Side-chain substitutions in a minibinder against a RelE/ParE family toxin

The target, a type II toxin-antitoxin system RelE/ParE family toxin from unclassified Adlercreutzia: MRPREVLLLDDAIADLRDIRQHIYEVSRSRTVADKYLKRLRYGLRHLDYTAEACPRYRREDGGETPYRFTPLGHYIAFFIVEDDVVKVDRILHSRRDFGRALGGSGLGYN

The starting 76-residue minibinder: DIIEAIAEFMAQALKEGKSVEEIVEVMSANSDGFHDFVEEGPELEKAVSEKLDKKERKKFKKVFKKLKKRAEEALQ

Modelled complex:
């Protein structure tokens, strides 16, 4: 494995802000929310070496996608591996409907 | 649930033919998932095994053994 730059795309950045807000609302603690986000970002940093070892994400019907995935606590990071970069597209709760969230139209989750 | 997410990750990696070393490296780099092997190992082992066929389970046993060893070393 060789190192790649890990880039958070706009949707992943927005997902992290939403996660931070959710943790803040549940815990009522800015410190707890910030520490949780710090752990998530640390886990994402390891994709610089590990991205190609992560499995590909396939839809429930067996359809292929361009995504690979890795668990991050109660969330799943979805990313695309390119020559010199790992592009993190989404960071979604492990119980969410990934087909809808990963850029399918509402019709993609039938 | 974290156990289900990790089990799906490991099962899918095994089904893709990832090497024992590749899976161990990814799991070792993820410290939160790594600590789950220390505390919830039997439950995780069951969840992964239920997703695998006989050949895949043989490979999984090698992965699990190496992860447990690394987890024990990390606790020193």
């Amino acid at each position: 494995m060789r190192p790649r730059e890990v880039l958070l795309l706009d949707d992943a950045i927005a997902d992290l802000r939403d996660i931070r807000q959710h943790i803040y609302e549940v815990s009522r603690s800015r410190t707890v929310a910030d520490k949780y986000l710090k752990r998530l970002r640390y886990g994402l940093r390891h994709l610089d070496y590990t991205a190609e070892a992560c499995p590909r994400y396939r839809r429930e019907d067996g359809g292929e996608t361009p995504y690979r995935f890795t668990p991050l606590g109660h969330y799943i990071a979805f990313f695309i591996v390119e020559d010199d970069v790992v592009k993190v597209d989404r960071i979604l709760h492990s119980r969410r409907d990934f087909g809808r969230a990963l850029g399918g139209s509402g019709l993609g989750y039938n | 649930d974290i156990i289900e997410a990790i089990a799906e990750f490991m099962a899918q990696a095994l089904k893709e033919g990832k090497s024992v070393e590749e899976i161990v490296e990814v799991m070792s780099a993820n410290s939160d998932g790594f600590h789950d092997f220390v505390e919830e190992g039997p439950e995780l082992e069951k969840a992964v095994s239920e997703k695998l066929d006989k050949k895949e389970r043989k490979k999984f046993k090698k992965v699990f053994k190496k992860l447990k060893k690394r987890a024990e070393e990390a606790l020193q």

The target site spans helical residues such as His46 and Ala53, loop residues such as Pro55 and His74, and a strand carrying Phe69 and Pro71. The binder meets it through its first two helices and adjoining loops. All structures and binding effects here are computed predictions, not experimental findings. Each variant alters the binder and is compared with the baseline, the best design so far.

1. Binder Lys18, in a loop, touches target Ala53, hydrogen-bonds to the Glu52 backbone and lies near the like-charged Arg68. Would changing lysine 18 to tyrosine likely compromise the binder's hold? Prediction: Yes, severely. No reliable binding pose emerges. The lost hydrogen bond and added bulk may outweigh any relief of charge repulsion.

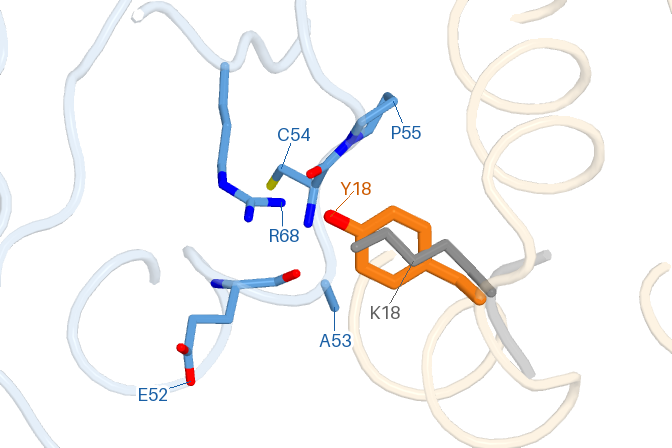
Lysine 18 to tyrosine, overlaid on the baseline pose near target Glu52, Ala53 and Arg68, with the old side chain gray, the new one orange and target residues blue. Only one of the repeated predictions is pictured each time, with dashes for its possible hydrogen bonds; only those that persist from model to model count as bonds in the text.

2. Binder Glu22, in helix 2, rests against target Ala53. Identify the impact of changing glutamate 22 to tyrosine on binding strength. Prediction: Binding strength decreases. The variant cannot be placed with confidence, perhaps because a large ring fits poorly here.

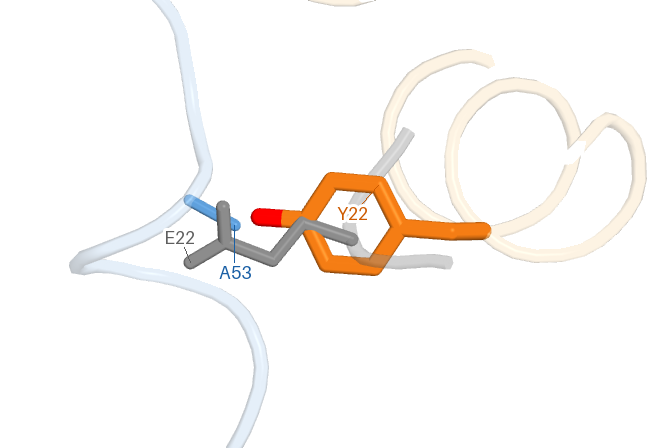
Glutamate 22 to tyrosine, beside target Ala53.

3. Binder Phe37, in helix 3, has no consistent target contact. Does changing phenylalanine 37 to isoleucine reduce affinity? Prediction: No, it raises it. Ile37 also stays off the target, while binder Glu25 gains contact with target Tyr49. Any benefit is presumably indirect, through the binder's own packing. This variant becomes the baseline.

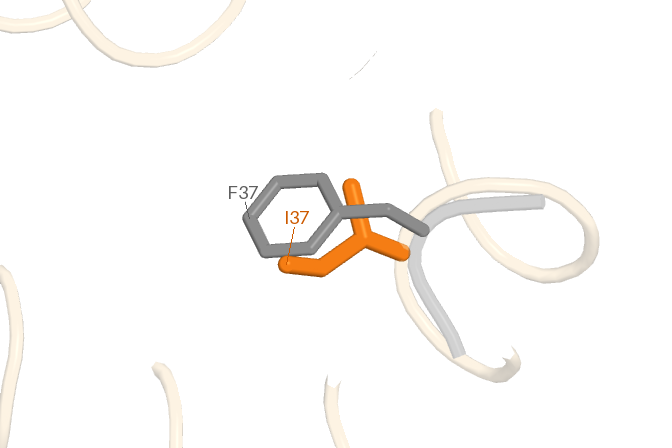
Phenylalanine 37 to isoleucine, with no target residue near enough to draw.

4. Binder Ala13, in helix 1, sits against target Pro55. Would changing alanine 13 to arginine likely weaken the hold? Prediction: Yes, greatly. No dependable pose is found. A long, charged side chain probably cannot fit where a methyl group meets the proline ring.

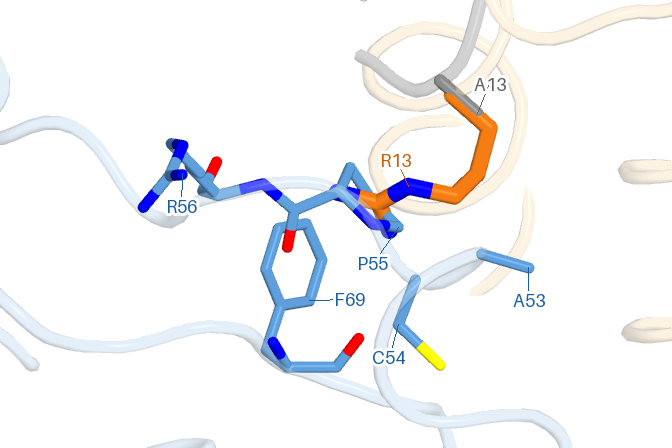
Arginine replacing alanine 13, overlaid on the baseline pose near target Pro55 and Arg56.

5. Binder Glu22 contacts target Ala53. How does changing glutamate 22 to aspartate affect binding strength? Prediction: It is essentially unaffected. Asp22 keeps the contact, suggesting that a shorter acid fits where tyrosine does not. The baseline retains glutamate.

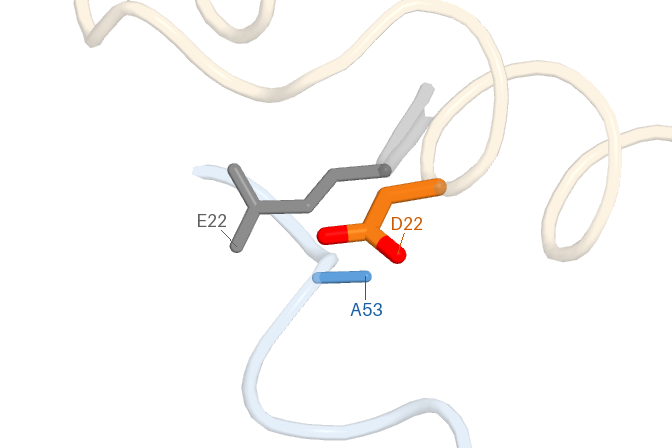
Glutamate 22 to aspartate, beside target Ala53.

6. Binder Phe9, in helix 1, lies against target Cys54, Pro55, Phe69, Thr70 and Pro71. Does changing phenylalanine 9 to methionine reduce affinity? Prediction: Yes, sharply. The model settles on no convincing pose. Methionine is hydrophobic too, but this patch likely needs a broad, rigid ring.

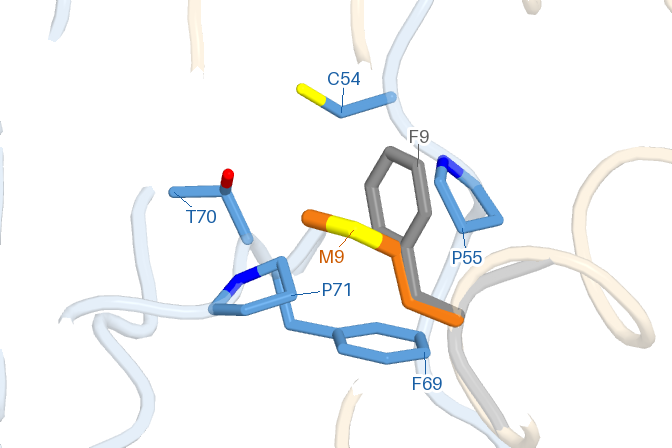
Phenylalanine 9 to methionine, overlaid on the baseline pose among target Pro55, Phe69 and Pro71.

7. Binder Glu8, in helix 1, only grazes target Phe69. Would changing glutamate 8 to methionine likely compromise the hold? Prediction: Unlikely; the hold would probably tighten. Met8 nestles against target Tyr57, Phe69, Ile76 and Phe98, a hydrophobic surface that plausibly suits it better than a carboxylate. The substitution is carried forward.

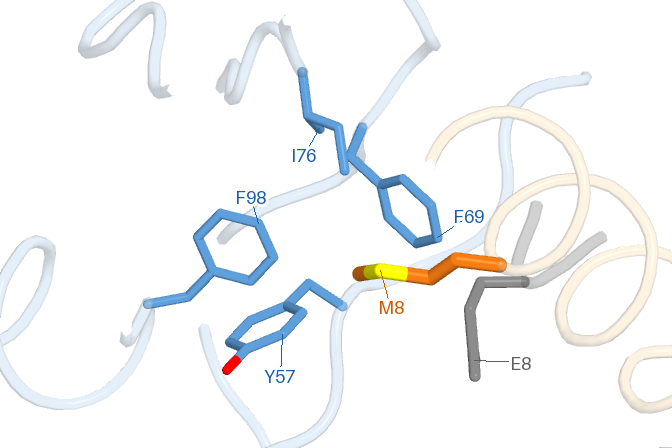
Glutamate 8 to methionine, among target Tyr57, Phe69, Ile76 and Phe98.

8. Binder Asn30, in a loop, hydrogen-bonds to the backbone of target Pro71. Identify the effect of changing asparagine 30 to glutamine. Prediction: Binding strength stays about the same. Gln30 keeps that bond and adds one to target His46, a gain perhaps offset by its greater flexibility. Asparagine stays.

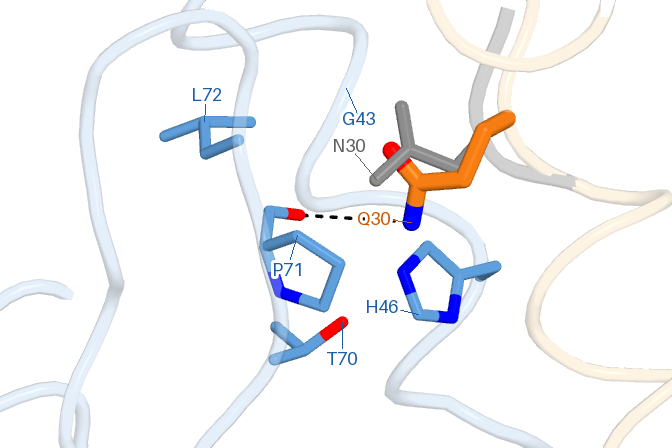
Asparagine 30 to glutamine, near target His46 and Pro71.

9. Binder Ile2, just before helix 1, touches target His74. Does changing isoleucine 2 to proline reduce affinity? Prediction: No, it raises it. Pro2 still meets His74, and binder Asp1, Glu4 and Ala5 gain contacts with target His74, Ser94 and Pro71, respectively. Binder Phe9 loses Cys54, Phe69 and Thr70. Proline may stiffen the start of the helix and reseat it. This is the new baseline.

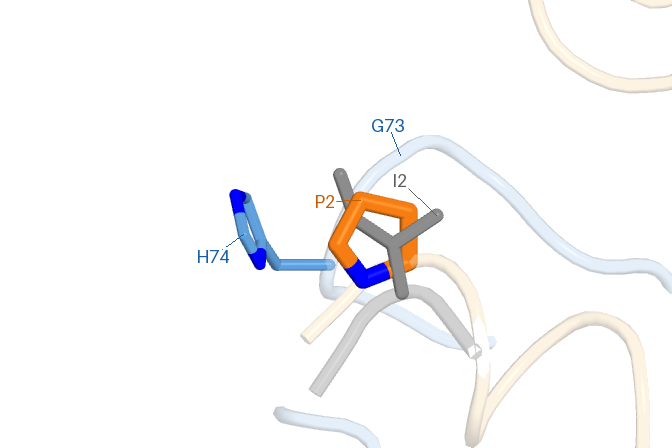
Isoleucine 2 to proline, beside target Gly73 and His74.

10. Binder Asp1 forms a salt bridge with target Arg95 and a backbone hydrogen bond to His74. Would changing aspartate 1 to serine likely loosen the hold? Prediction: Unlikely; the hold probably stays the same. Ser1 keeps only the hydrogen bond, so the salt bridge at this chain end seems to add little. The baseline is unchanged.

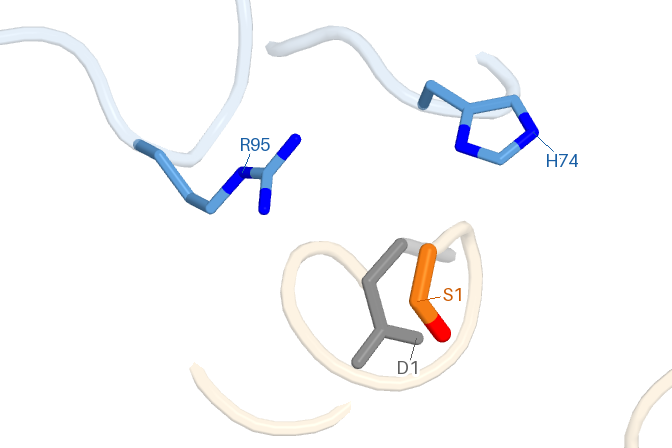
Aspartate 1 to serine, near target His74 and Arg95.

11. Binder Pro2 touches target His74, while Leu14 in helix 1 has no lasting target contact. What is the combined impact of changing proline 2 to isoleucine and leucine 14 to isoleucine? Prediction: Binding strength decreases. Ile2 meets target Gly73 and His74, and Ile14 stays off the target. The contacts gained in variant 9 vanish and those of binder Phe9 return. This points to the loss of proline, though Ile14 may contribute. Neither substitution is kept.

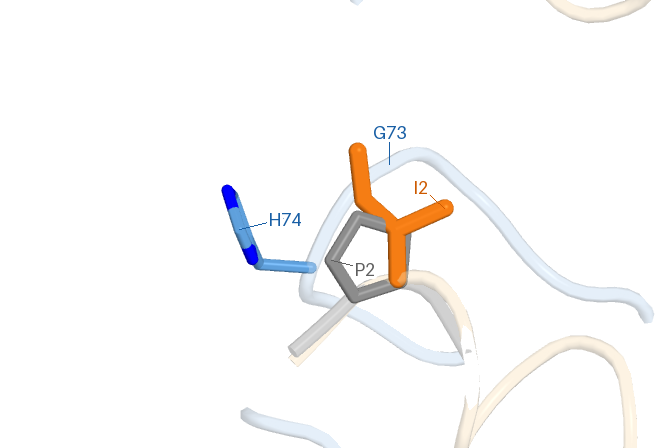
Proline 2 to isoleucine, beside target Gly73 and His74.

12. Binder Ala29, in helix 2, rests on target His46. Does changing alanine 29 to lysine reduce affinity? Prediction: No, it leaves it about as is. Lys29 still touches His46, though binder Glu25 loses target Tyr49. The position seems open enough for a longer chain. Alanine remains in the baseline.

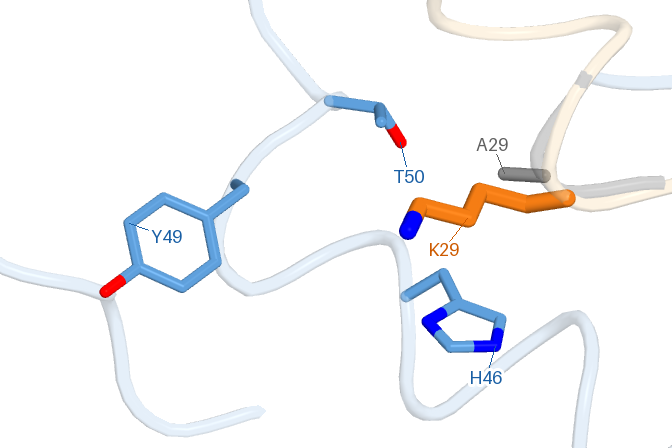
Alanine 29 to lysine, near target His46, Tyr49 and Thr50.

13. Binder Ser31, in a loop, makes no regular target contact. Would changing serine 31 to glutamate likely compromise the hold? Prediction: Unlikely; the hold should be similar. Glu31 forms a salt bridge with target Arg39 as binder Asp32 loses its own, so one pairing apparently replaces another. Serine is retained.

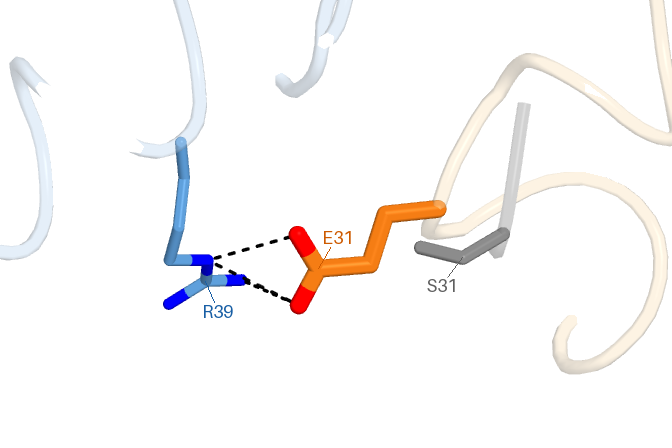
Serine 31 to glutamate, beside target Arg39.

14. Binder Ile3, in helix 1, has no persistent target contact, and Ala29 touches target His46. Identify the joint impact of changing isoleucine 3 to leucine and alanine 29 to valine. Prediction: Binding strength increases. Leu3 stays off the target and Val29 rests on His46, while binder Asp1, Ile6 and Ala13 lose their links to target His74, Pro71 and Pro55, respectively. The contacts do not explain the gain, and neither substitution can be credited alone. Both enter the baseline.

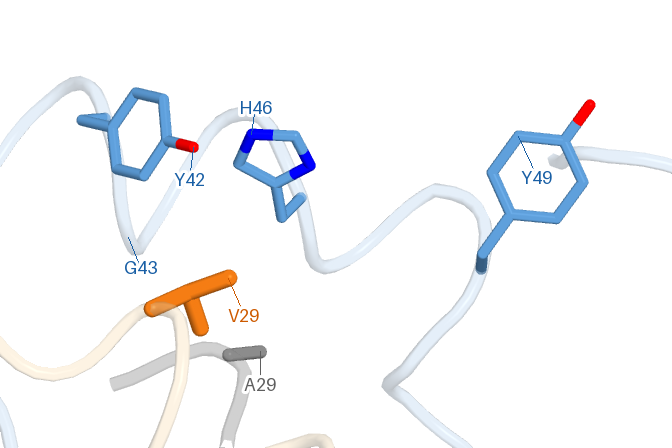
Alanine 29 to valine, near target Tyr42, His46 and Tyr49.

15. Binder Asp1 pairs with target Arg95, and Ile6 in helix 1 just brushes target Pro71. Does changing aspartate 1 to serine together with isoleucine 6 to valine reduce affinity? Prediction: Yes, it reduces it. Ser1 trades the salt bridge for a backbone hydrogen bond to target Ser94, and Val6 settles on Pro71. Binder Glu4 loses Ser94 and Glu25 loses Thr50, while Met8 and Phe9 regain Phe69. Serine alone was neutral on an earlier baseline, so valine or the combination is the likelier cause. Both are dropped.

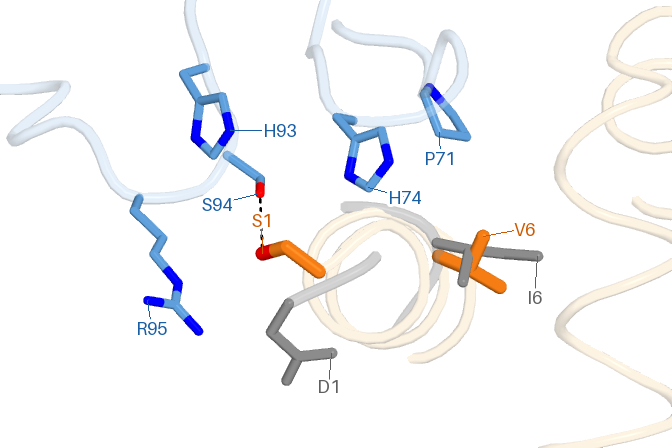
Aspartate 1 to serine and isoleucine 6 to valine, near target Pro71, Ser94 and Arg95.

16. Binder Ala5, in helix 1, fits against target Pro71 and Ile76. Would changing alanine 5 to methionine likely compromise the hold? Prediction: Yes, markedly. Met5 touches target Ile76 and Ser94 but leaves Pro71. Binder Met8 loses Ile76 and Phe98, and Glu4 loses Ser94, although Phe9 regains its earlier contacts. The added bulk probably displaces Met8 from its hydrophobic patch. Alanine stays.

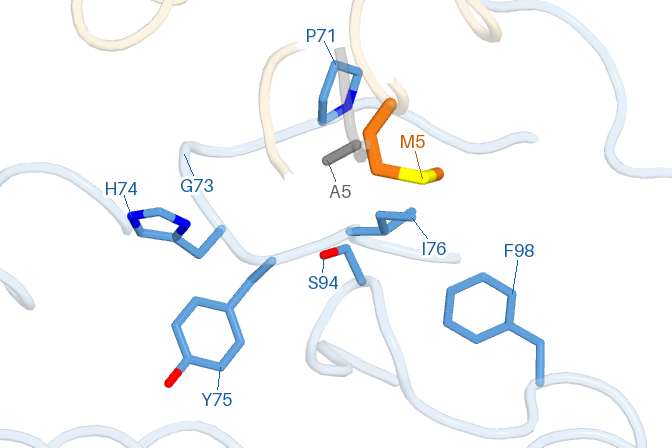
Alanine 5 to methionine, among target Pro71, Ile76, Ser94 and Phe98.

The best design overall is variant 14, which carries Pro2, Leu3, Met8, Val29 and Ile37 and is predicted, with a confidently modelled interface, to bind far better than the start: DPLEAIAMFMAQALKEGKSVEEIVEVMSVNSDGFHDIVEEGPELEKAVSEKLDKKERKKFKKVFKKLKKRAEEALQ

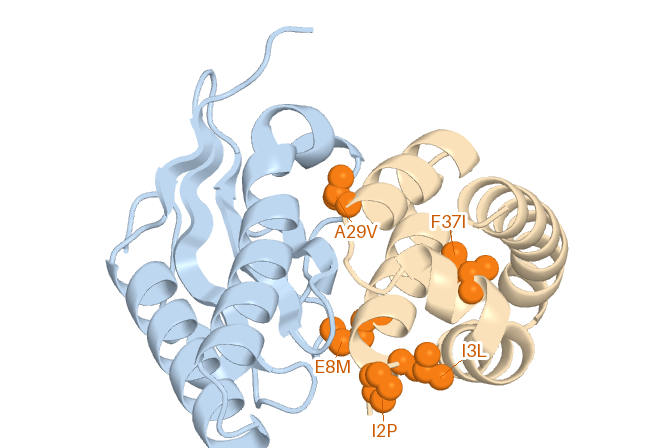
The final complex, with the target pale blue, the binder pale orange and side chains that differ from the start as orange spheres.

For this target, the predictions favor close hydrophobic packing along the binder's first helix: an aromatic ring at 9 against target Pro55 and Pro71, methionine at 8 against Ile76 and Phe98, and small side chains at 5 and 13. They also favor proline at 2 beside target His74, lysine at 18 reaching the Glu52 backbone, and an amide at 30 bonding to the Pro71 backbone. Isoleucine at 37 and the pairing of Leu3 with Val29 help for less clear reasons.

The substitutions to avoid are bulky ones at binder positions 5 and 13, tyrosine at 18 or 22, and methionine in place of Phe9. Adding or removing peripheral polar contacts changes predicted binding little, and extra contacts alone do not signal a better design.